# Reading a Three-Helix Binder Against a DUF6252 Protein

## The covered surface

The binder covered one face of a β-sheet, rich in methionine and valine and broken up by glycines and a few polar side chains. A short helix and several loops bordered that face. The target was a DUF6252 family protein from an unclassified *Pedobacter*, and the binder was an 88-residue bundle of three helices.

Target sequence: MKQLKSAVLMLFVFALAISSCKKDKGDDASSDPSFSAKVAGTTKTSMNAPVAMHYASEKTLQIMGQFSGGSGISIMVQEPKVGTFNVGSDEVMVSYLANTSTSGNYMGVSGNVKITEWSSSRVKGTFEFTGEVLGGGPTMVISEGKFDAKVSSM

Starting binder sequence: DEELKFFMKEVLAQADDIIFLFANYKNHKFDPDFDPDSFLARQKDRLEAIEEAIEKIEDDDDDMPEEELREFNRLKRLIRIARRVIDQ

The predicted pose of the binder on its target:
């Protein structure tokens, strides 16, 4: 049982770490994948490559970056396309996850997400938002958000 | 109804947190206290609780206004995604 669970988890982790073997010419000038933002005035950069997962049957794209200490940002876009999505509409959700528990979740109430490049393999864009703890408490300002992530499909 | 909207936002935030934690599973390799079996069990328990809450909302509120219904449908999509991620 434990060996089987470990093998499944290792296969899952391996599958998520998609190495794109491939490709033809190296005329792609894009840099390594990245995810960063200013969180309440402090610049944070993801500790590993960001995750961008396209759930095609749900017409949903999720972009996530994890910062040191377990905090991070999650962006969920419905019907993704190049363009601007207003935070607070039902087409995009953004959140700042302050730690690994749910007590520090700031849901975006205003702001925008801009997708500047979208393909089956890559997504790039910018974002900014003000997040609010559920129940009306402290707010969190997220500015200068940027993402450049390889896209995986499920 | 303001009370229903608050409840749905709380459930949505918890579902999003589950997906975020699971997507960052590979980053936990630097945490010496990380236990994969315990991590998976906790996320499955949380997801089951969320699925029950969704069921209760459907049972208790048949006359949802259109704006609330759109948000509820967004929540259900997120839960379907979370279940797919965890069951993978």
């Amino acid at each position: 049982m434990k060996q089987l669970k470990s093998a499944v988890l290792m296969l899952f982790v391996f599958a998520l770490a998609i190495s794109s073997c491939k490709k033809d010419k190296g005329d792609d000038a894009s840099s390594d994948p990245s995810f960063s933002a200013k969180v309440a005035g402090t610049t944070k950069t993801s500790m590993n490559a960001p995750v961008a997962m396209h759930y095609a049957s749900e017409k949903t794209l999720q972009i996530m970056g994890q910062f040191s200490g377990g905090s991070g940002i999650s962006i969920m876009v419905q019907e993704p396309k190049v363009g601007t999505f207003n935070v607070g509409s039902d087409e995009v959700m953004v959140s700042y996850l302050a730690n690994t528990s749910t007590s520090g979740n700031y849901m975006g109430v205003s702001g925008n997400v801009k997708i500047t490049e979208w393909s089956s393999s890559r997504v790039k864009g910018t974002f900014e938002f003000t997040g609010e703890v559920l129940g009306g408490g402290p707010t969190m300002v997220i500015s200068e958000g940027k993402f450049d992530a390889k896209v995986s499909s499920m | 109804d303001e009370e229903l909207k608050f409840f749905m936002k709380e459930v949505l935030a918890q579902a999003d947190d589950i997906i975020f934690l699971f997507a960052n599973y590979k980053n936990h390799k630097f945490d010496p206290d990380f236990d994969p079996d315990s991590f998976l069990a906790r996320q499955k328990d949380r997801l089951e609780a969320i699925e029950e809450a969704i069921e209760k909302i459907e049972d208790d509120d048949d006359d949802m206004p259109e704006e609330e219904l759109r948000e509820f449908n967004r929540l259900k999509r997120l839960i379907r995604i979370a279940r797919r991620v965890i069951d993978q």

The structures and the outcomes here were all computed; nothing was measured in the laboratory.

Binder helices 1 and 3 made the contacts. On helix 1, the binder's F20 lay over the target's M64, Q66, G72 and L97, while its D16 hydrogen-bonded to the target's Q62, S74 and S95. On helix 3, binder arginines faced the target's E58, Q78 and D90. Each mutant below was compared with the parent, the best design so far.

## Helix 1 at T100, and the arginines of helix 3

The first mutant carried L21N on binder helix 1. Probably, L21N left the binder holding the target more tightly, by a plain margin, and it became the new parent. L21 had packed against the target's T100, whereas N21 made only slight contact there. The binding pose shifted, and two contacts disappeared: the hydrogen bond from the backbone of the binder's A13 to the target's N105, and the packing of the binder's Y25 on the target's V13. The contacts therefore do not explain the predicted gain.

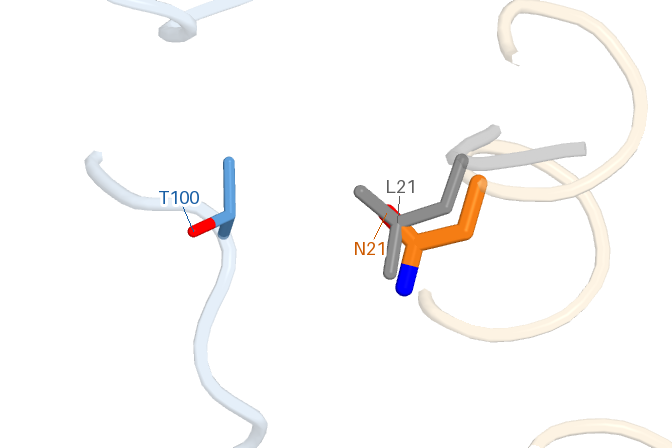
L21N in close-up beside the target's T100, with the old side chain gray, the new one orange and the target's residues blue. Each close-up shows one of several predicted models, with close polar atoms joined by dashes; the description keeps to bonds found in a majority of the models.

The next mutant combined F30H, in a binder loop, with R74Y and R77W on helix 3. Introducing the three was predicted to lower binding to the target by a large margin, so the parent stayed. F30 had no steady target contact. R74 had lightly touched the target's S89, D90 and V92, and R77 had packed on E58 and Q78 while hydrogen-bonding to Q78. The mutant had no reliable predicted placement, so its new contacts cannot be read. Losing two positive charges near acidic D90 and E58 may have hurt, but the changes came together and none can be singled out.

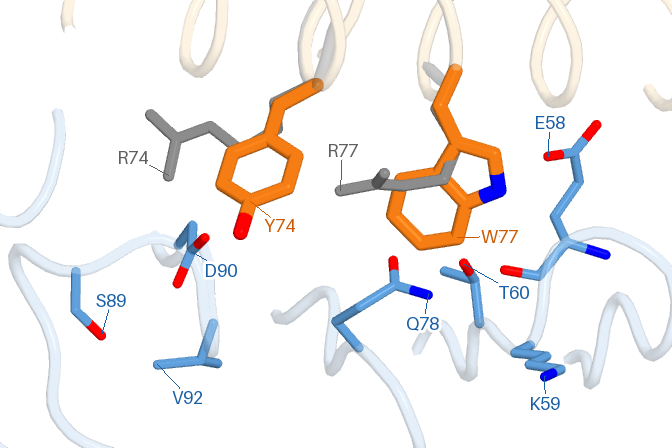
R77W and R74Y, laid onto the earlier design's pose, near the target's E58, Q78, D90 and V92.

## Position 20 on helix 1, position 77 on helix 3

F20T changed the aromatic residue in the middle of helix 1. Computed against the parent, the outcome was plainly negative for binding, and F20T was dropped. T20 gained a hydrogen bond to the target's Q62 and still packed on M64 and L97, but it lost Q66 and G72. The pose shifted, and the binder's N27 lost its hydrogen bonds to the target's N48 and Q66. Threonine is much smaller than phenylalanine, and probably covered too little of this patch.

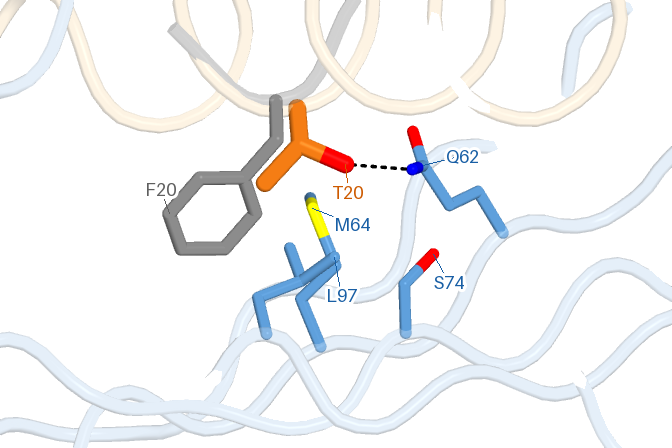
F20T, with the old binder laid onto the new pose, near the target's Q62, M64, S74 and L97.

F20Y kept the aromatic ring at the same position and added a hydroxyl. Incorporating it was predicted to reduce affinity greatly, and the parent was kept. F20's packing on the target's M64, Q66, G72 and L97 was the contact at stake, but no trustworthy pose emerged for Y20. The contacts therefore cannot say why so small a change mattered.

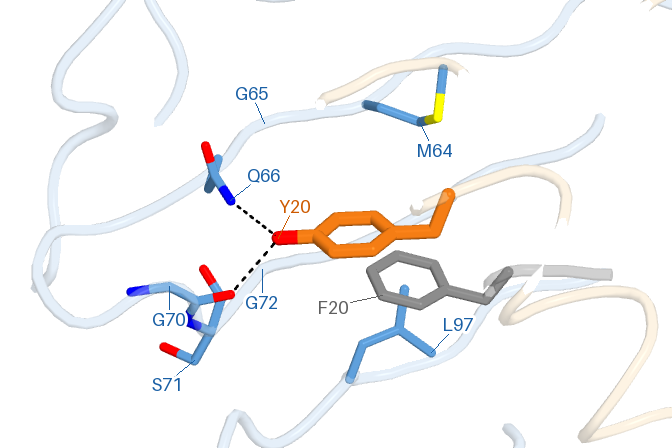
F20Y near the target's M64, Q66, G72 and L97.

R77Y then tested one of the helix 3 arginines alone. Predicted affinity for the target worsened sharply, and the change was not carried forward. R77 had packed on the target's E58 and Q78 and hydrogen-bonded to Q78; Y77 had no dependable placement. Tyrosine lacks arginine's positive charge, which may have been useful beside acidic E58.

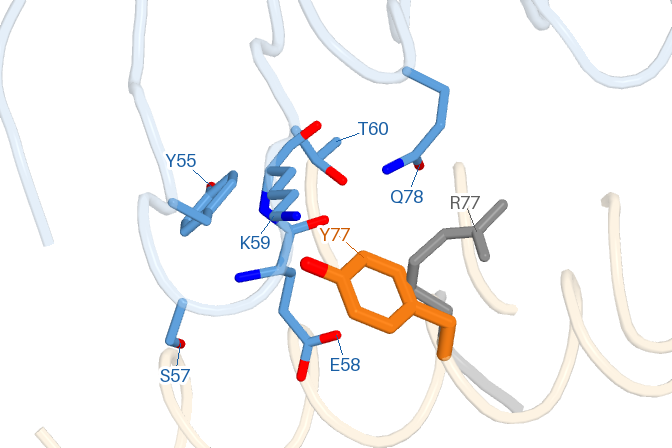
R77Y, laid onto the earlier design's pose, near the target's S57, E58, T60 and Q78.

## Along helix 1, from position 12 to position 27

One mutant joined L12A and N27A on helix 1 with R46Y on helix 2. Probably, the trio left the binder holding the target less tightly, a plain loss, and the parent stood. L12 had packed on the target's M93, and A12 reached nothing steadily. N27 had hydrogen-bonded to the target's N48 and Q66, while A27 only grazed Q66. R46's light touch on T102 vanished with Y46. Alanine is small and its side chain cannot hydrogen-bond, which fits the lost contacts, but the trio does not show which change cost most.

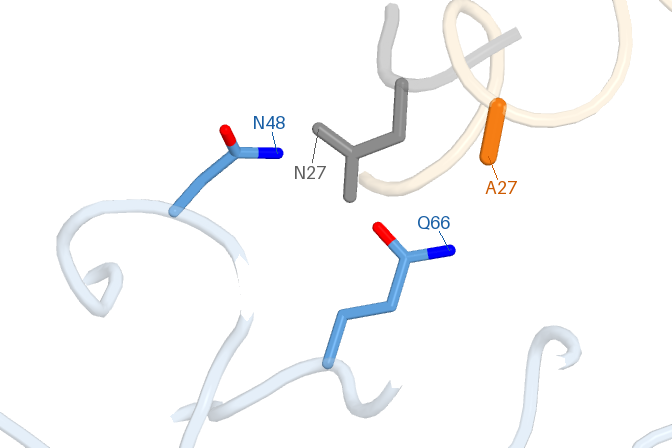
N27A near the target's N48 and Q66.

Another trio placed A13L and A23Q on helix 1 and A49E on helix 2. Introducing them was predicted to raise binding to the target by a large margin, and all three entered the new parent. A13 had only brushed the target's N105 and M107; L13 packed on both and on L134. Q23 kept A23's packing on M64 and added a hydrogen bond to Y55. Position 49 had no steady target contact before or after. Larger side chains at 13 and 23 plausibly filled more of the interface, though the shares of the three changes remain unknown.

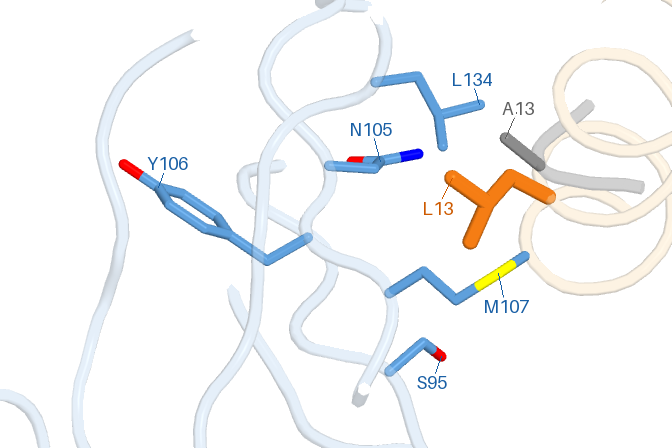
A13L near the target's N105, M107 and L134.

L13R then changed position 13 alone. Computed against the new parent, the outcome was strongly negative for binding, and L13 was retained. R13 still packed on the target's N105 and M107 but lost L134. The pose also shifted, costing the binder's F6 its packing on G135 and the binder's D16 its hydrogen bond to Q62. A charged side chain probably suits nonpolar M107 and L134 poorly.

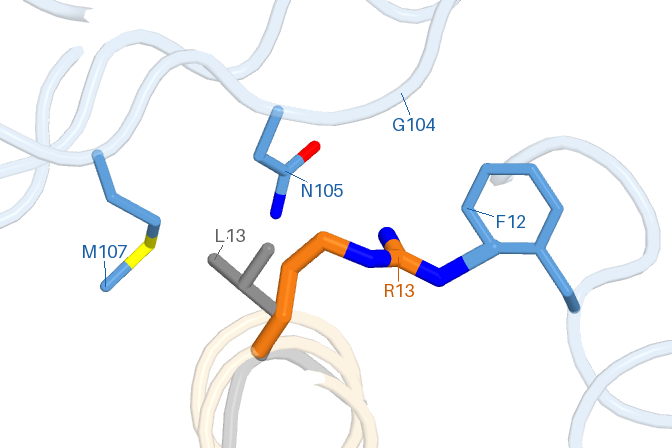
L13R, with the old binder laid onto the new pose, near the target's N105 and M107.

## The E58 corner and the M93 patch

R84E reversed a charge on helix 3. Incorporating it was not expected to alter affinity, and the parent remained. R84 had made a salt bridge to the target's E58 and hydrogen bonds to S57 and the backbone of M154. E84 kept the S57 hydrogen bond and packing on M154. Meanwhile the binder's R80 formed a salt bridge with E58, which may have made up for the lost charge.

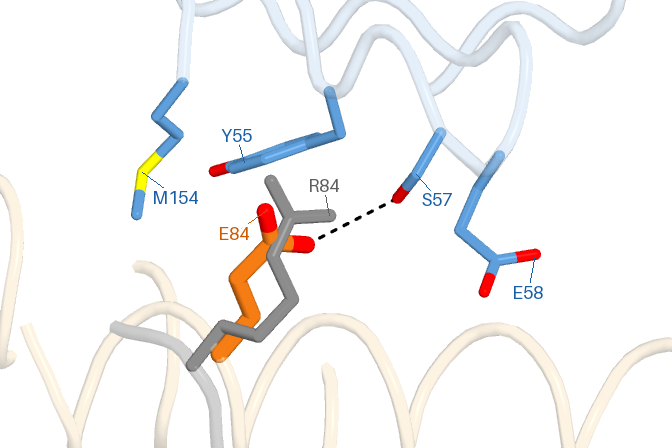
R84E near the target's S57, E58 and M154.

F6L, L12A and F20Y, all on helix 1, came next as one mutant. Predicted affinity for the target was maintained, and none of the three was adopted. L6 made weaker contact with the target's L134 and G135 than F6 had, while A12 still packed on M93. Y20 kept most of F20's packing and hydrogen-bonded to Q66 and to the backbones of G70, S71 and G72. Those bonds may have offset losses elsewhere. F20Y had fared badly alone, but in an earlier parent, so the two results are not a clean comparison.

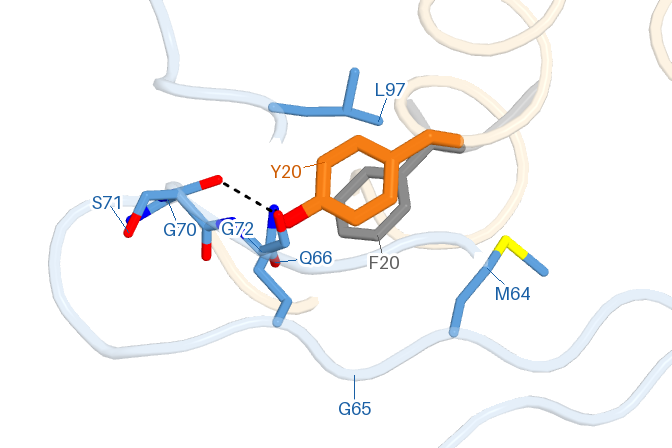
F20Y near the target's M64, Q66, G70, S71 and L97.

L12Y put a larger, aromatic side chain at position 12. Probably, it left the binder holding the target just as tightly, and L12 stayed. L12 had packed on the target's M93; Y12 packed on M93 and M107, while the binder's D16 lost its packing on M93. The methionine patch seems able to accept an aromatic ring here.

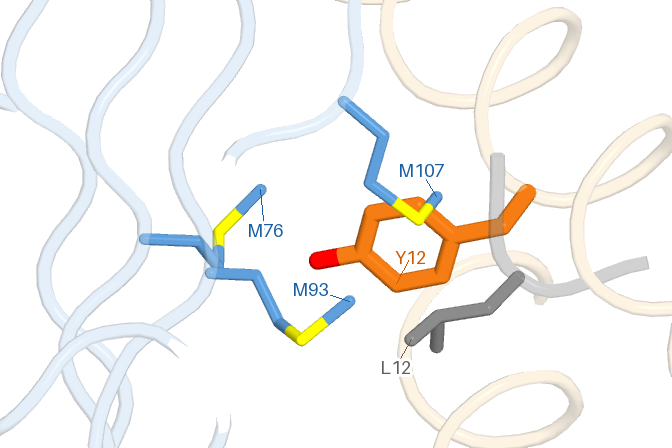
L12Y near the target's M76, M93 and M107.

## Helix 2, and the E58 corner again

R46Y returned on helix 2, this time alone. Introducing it was predicted to lower binding to the target plainly, so R46 was kept. Neither R46 nor Y46 held a steady target contact. The pose moved, and the binder's N27 lost its hydrogen bonds to the target's N48 and Q66, while R80 gained a salt bridge to E58. These mixed contacts do not settle why affinity was predicted to fall.

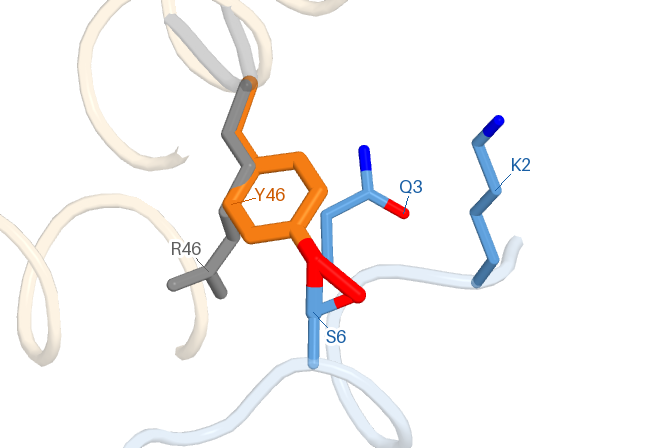
R46Y, with the old binder laid onto the new pose, near the target's K2, Q3 and S6.

R84L removed the charge at position 84 on helix 3. Computed against the parent, the outcome was flat for binding, and the parent was unchanged. L84 touched only the target's M154, and lightly, giving up R84's bonds to S57, E58 and the M154 backbone. As with R84E, the binder's R80 formed a salt bridge with E58 and may have compensated.

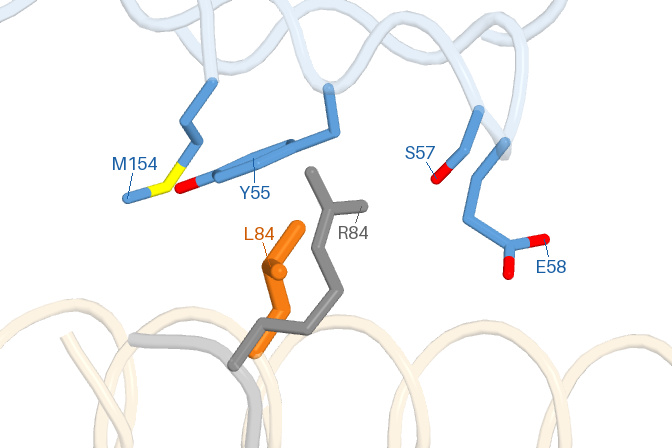
R84L near the target's S57, E58 and M154.

## Both contact helices together

L12A and N27A on helix 1 were joined by R70A on helix 3. Incorporating all three was not predicted to alter affinity, and the parent carried on. A12 still packed on the target's M93. A27 kept packing on M47 but lost N48 and Q66. R70's salt bridge to D90 was gone, yet the binder's R74 formed one with the same residue, a likely reason the loss was tolerated.

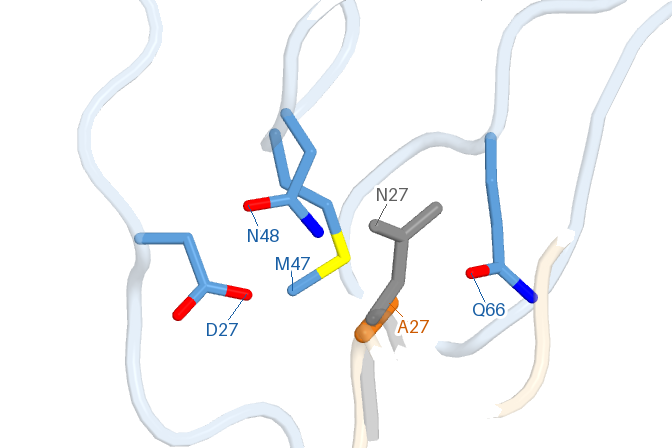
N27A, with the old binder laid onto the new pose, near the target's M47, N48 and Q66.

L78H placed a more polar ring on helix 3. Predicted affinity for the target held steady, and L78 stayed. Both L78 and H78 packed on the target's M76. The binder's D16 lost hydrogen bonds to Q62 and S74, while R80 gained a salt bridge to E58, which may have balanced the account.

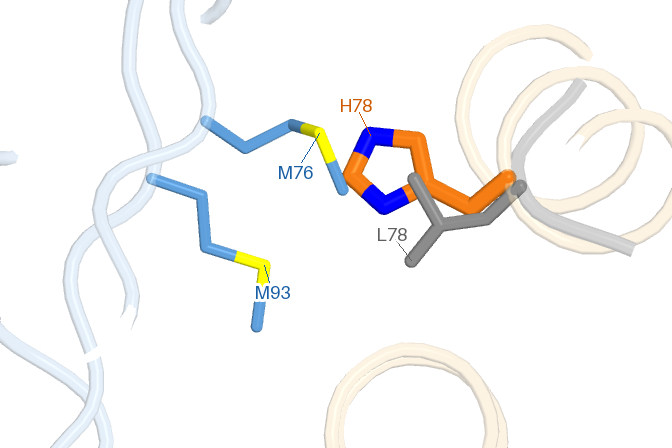
L78H near the target's M76 and M93.

I19S and F20W on helix 1 were combined with R74Y on helix 3. Probably, this mutant held the target far less tightly, and the parent was kept. S19 hydrogen-bonded to the target's Q62, which I19 had only grazed. W20 kept all of F20's packing and added S71. Y74 packed on Q78 and M93 and hydrogen-bonded to the M93 backbone, where R74 had made only light contacts. The binder's D16 and Q23 lost hydrogen bonds to Q62 and Y55, but the contacts as a whole do not explain so large a predicted drop.

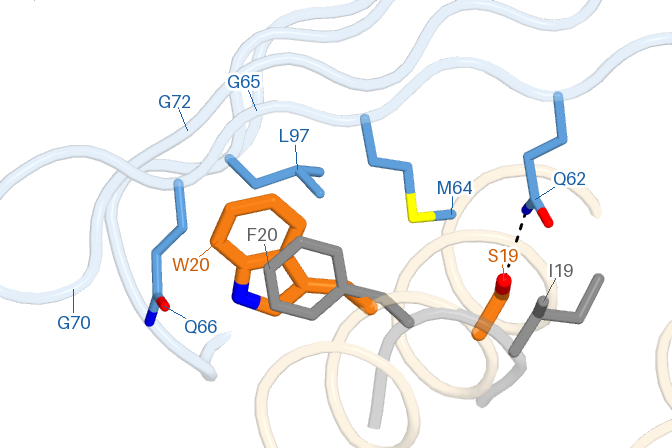
F20W and I19S, with the old binder laid onto the new pose, near the target's Q62, M64, Q66 and L97.

The overall best design was therefore the parent carrying L21N, A13L, A23Q and A49E, predicted to bind far better than the start.

Final binder sequence: DEELKFFMKEVLLQADDIIFNFQNYKNHKFDPDFDPDSFLARQKDRLEEIEEAIEKIEDDDDDMPEEELREFNRLKRLIRIARRVIDQ

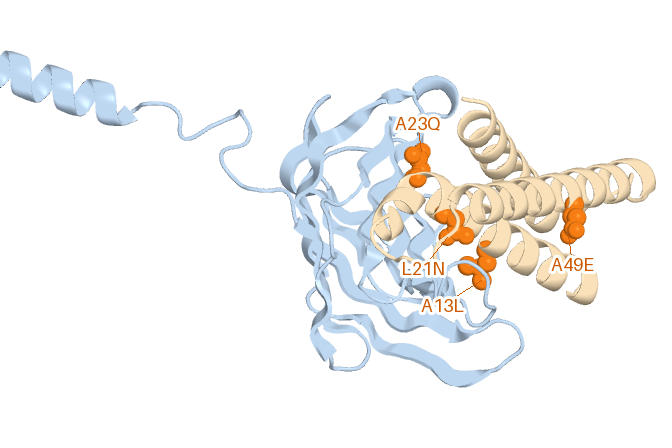
The whole final complex, with the target pale blue, the binder pale orange and the side chains that differ from the start shown as orange spheres.

## What this target wants from a binder

The predictions favor a nonpolar side chain at binder position 13, facing the target's M107 and L134; arginine there was costly. At position 20 they favor phenylalanine over the M64 and L97 patch. Threonine was worse, and tyrosine was much worse alone, though tolerated in a later combination. Tryptophan appeared only in a poor combination, so its own effect is unknown.

On helix 3, arginine at position 77 is favored beside E58 and Q78, and aromatic replacements are best avoided. Positive charge near E58 and D90 looks useful, but neighboring arginines may share the work: position 84 accepted glutamate or leucine, and the loss of R70 was tolerated in a combination.

Position 12 accepted tyrosine, and position 78 accepted histidine. Asparagine is favored at position 21, and arginine at position 46, although contacts explain neither. The Q23 hydrogen bond to Y55 is promising but was never tested alone, and E49 has no visible role at the interface.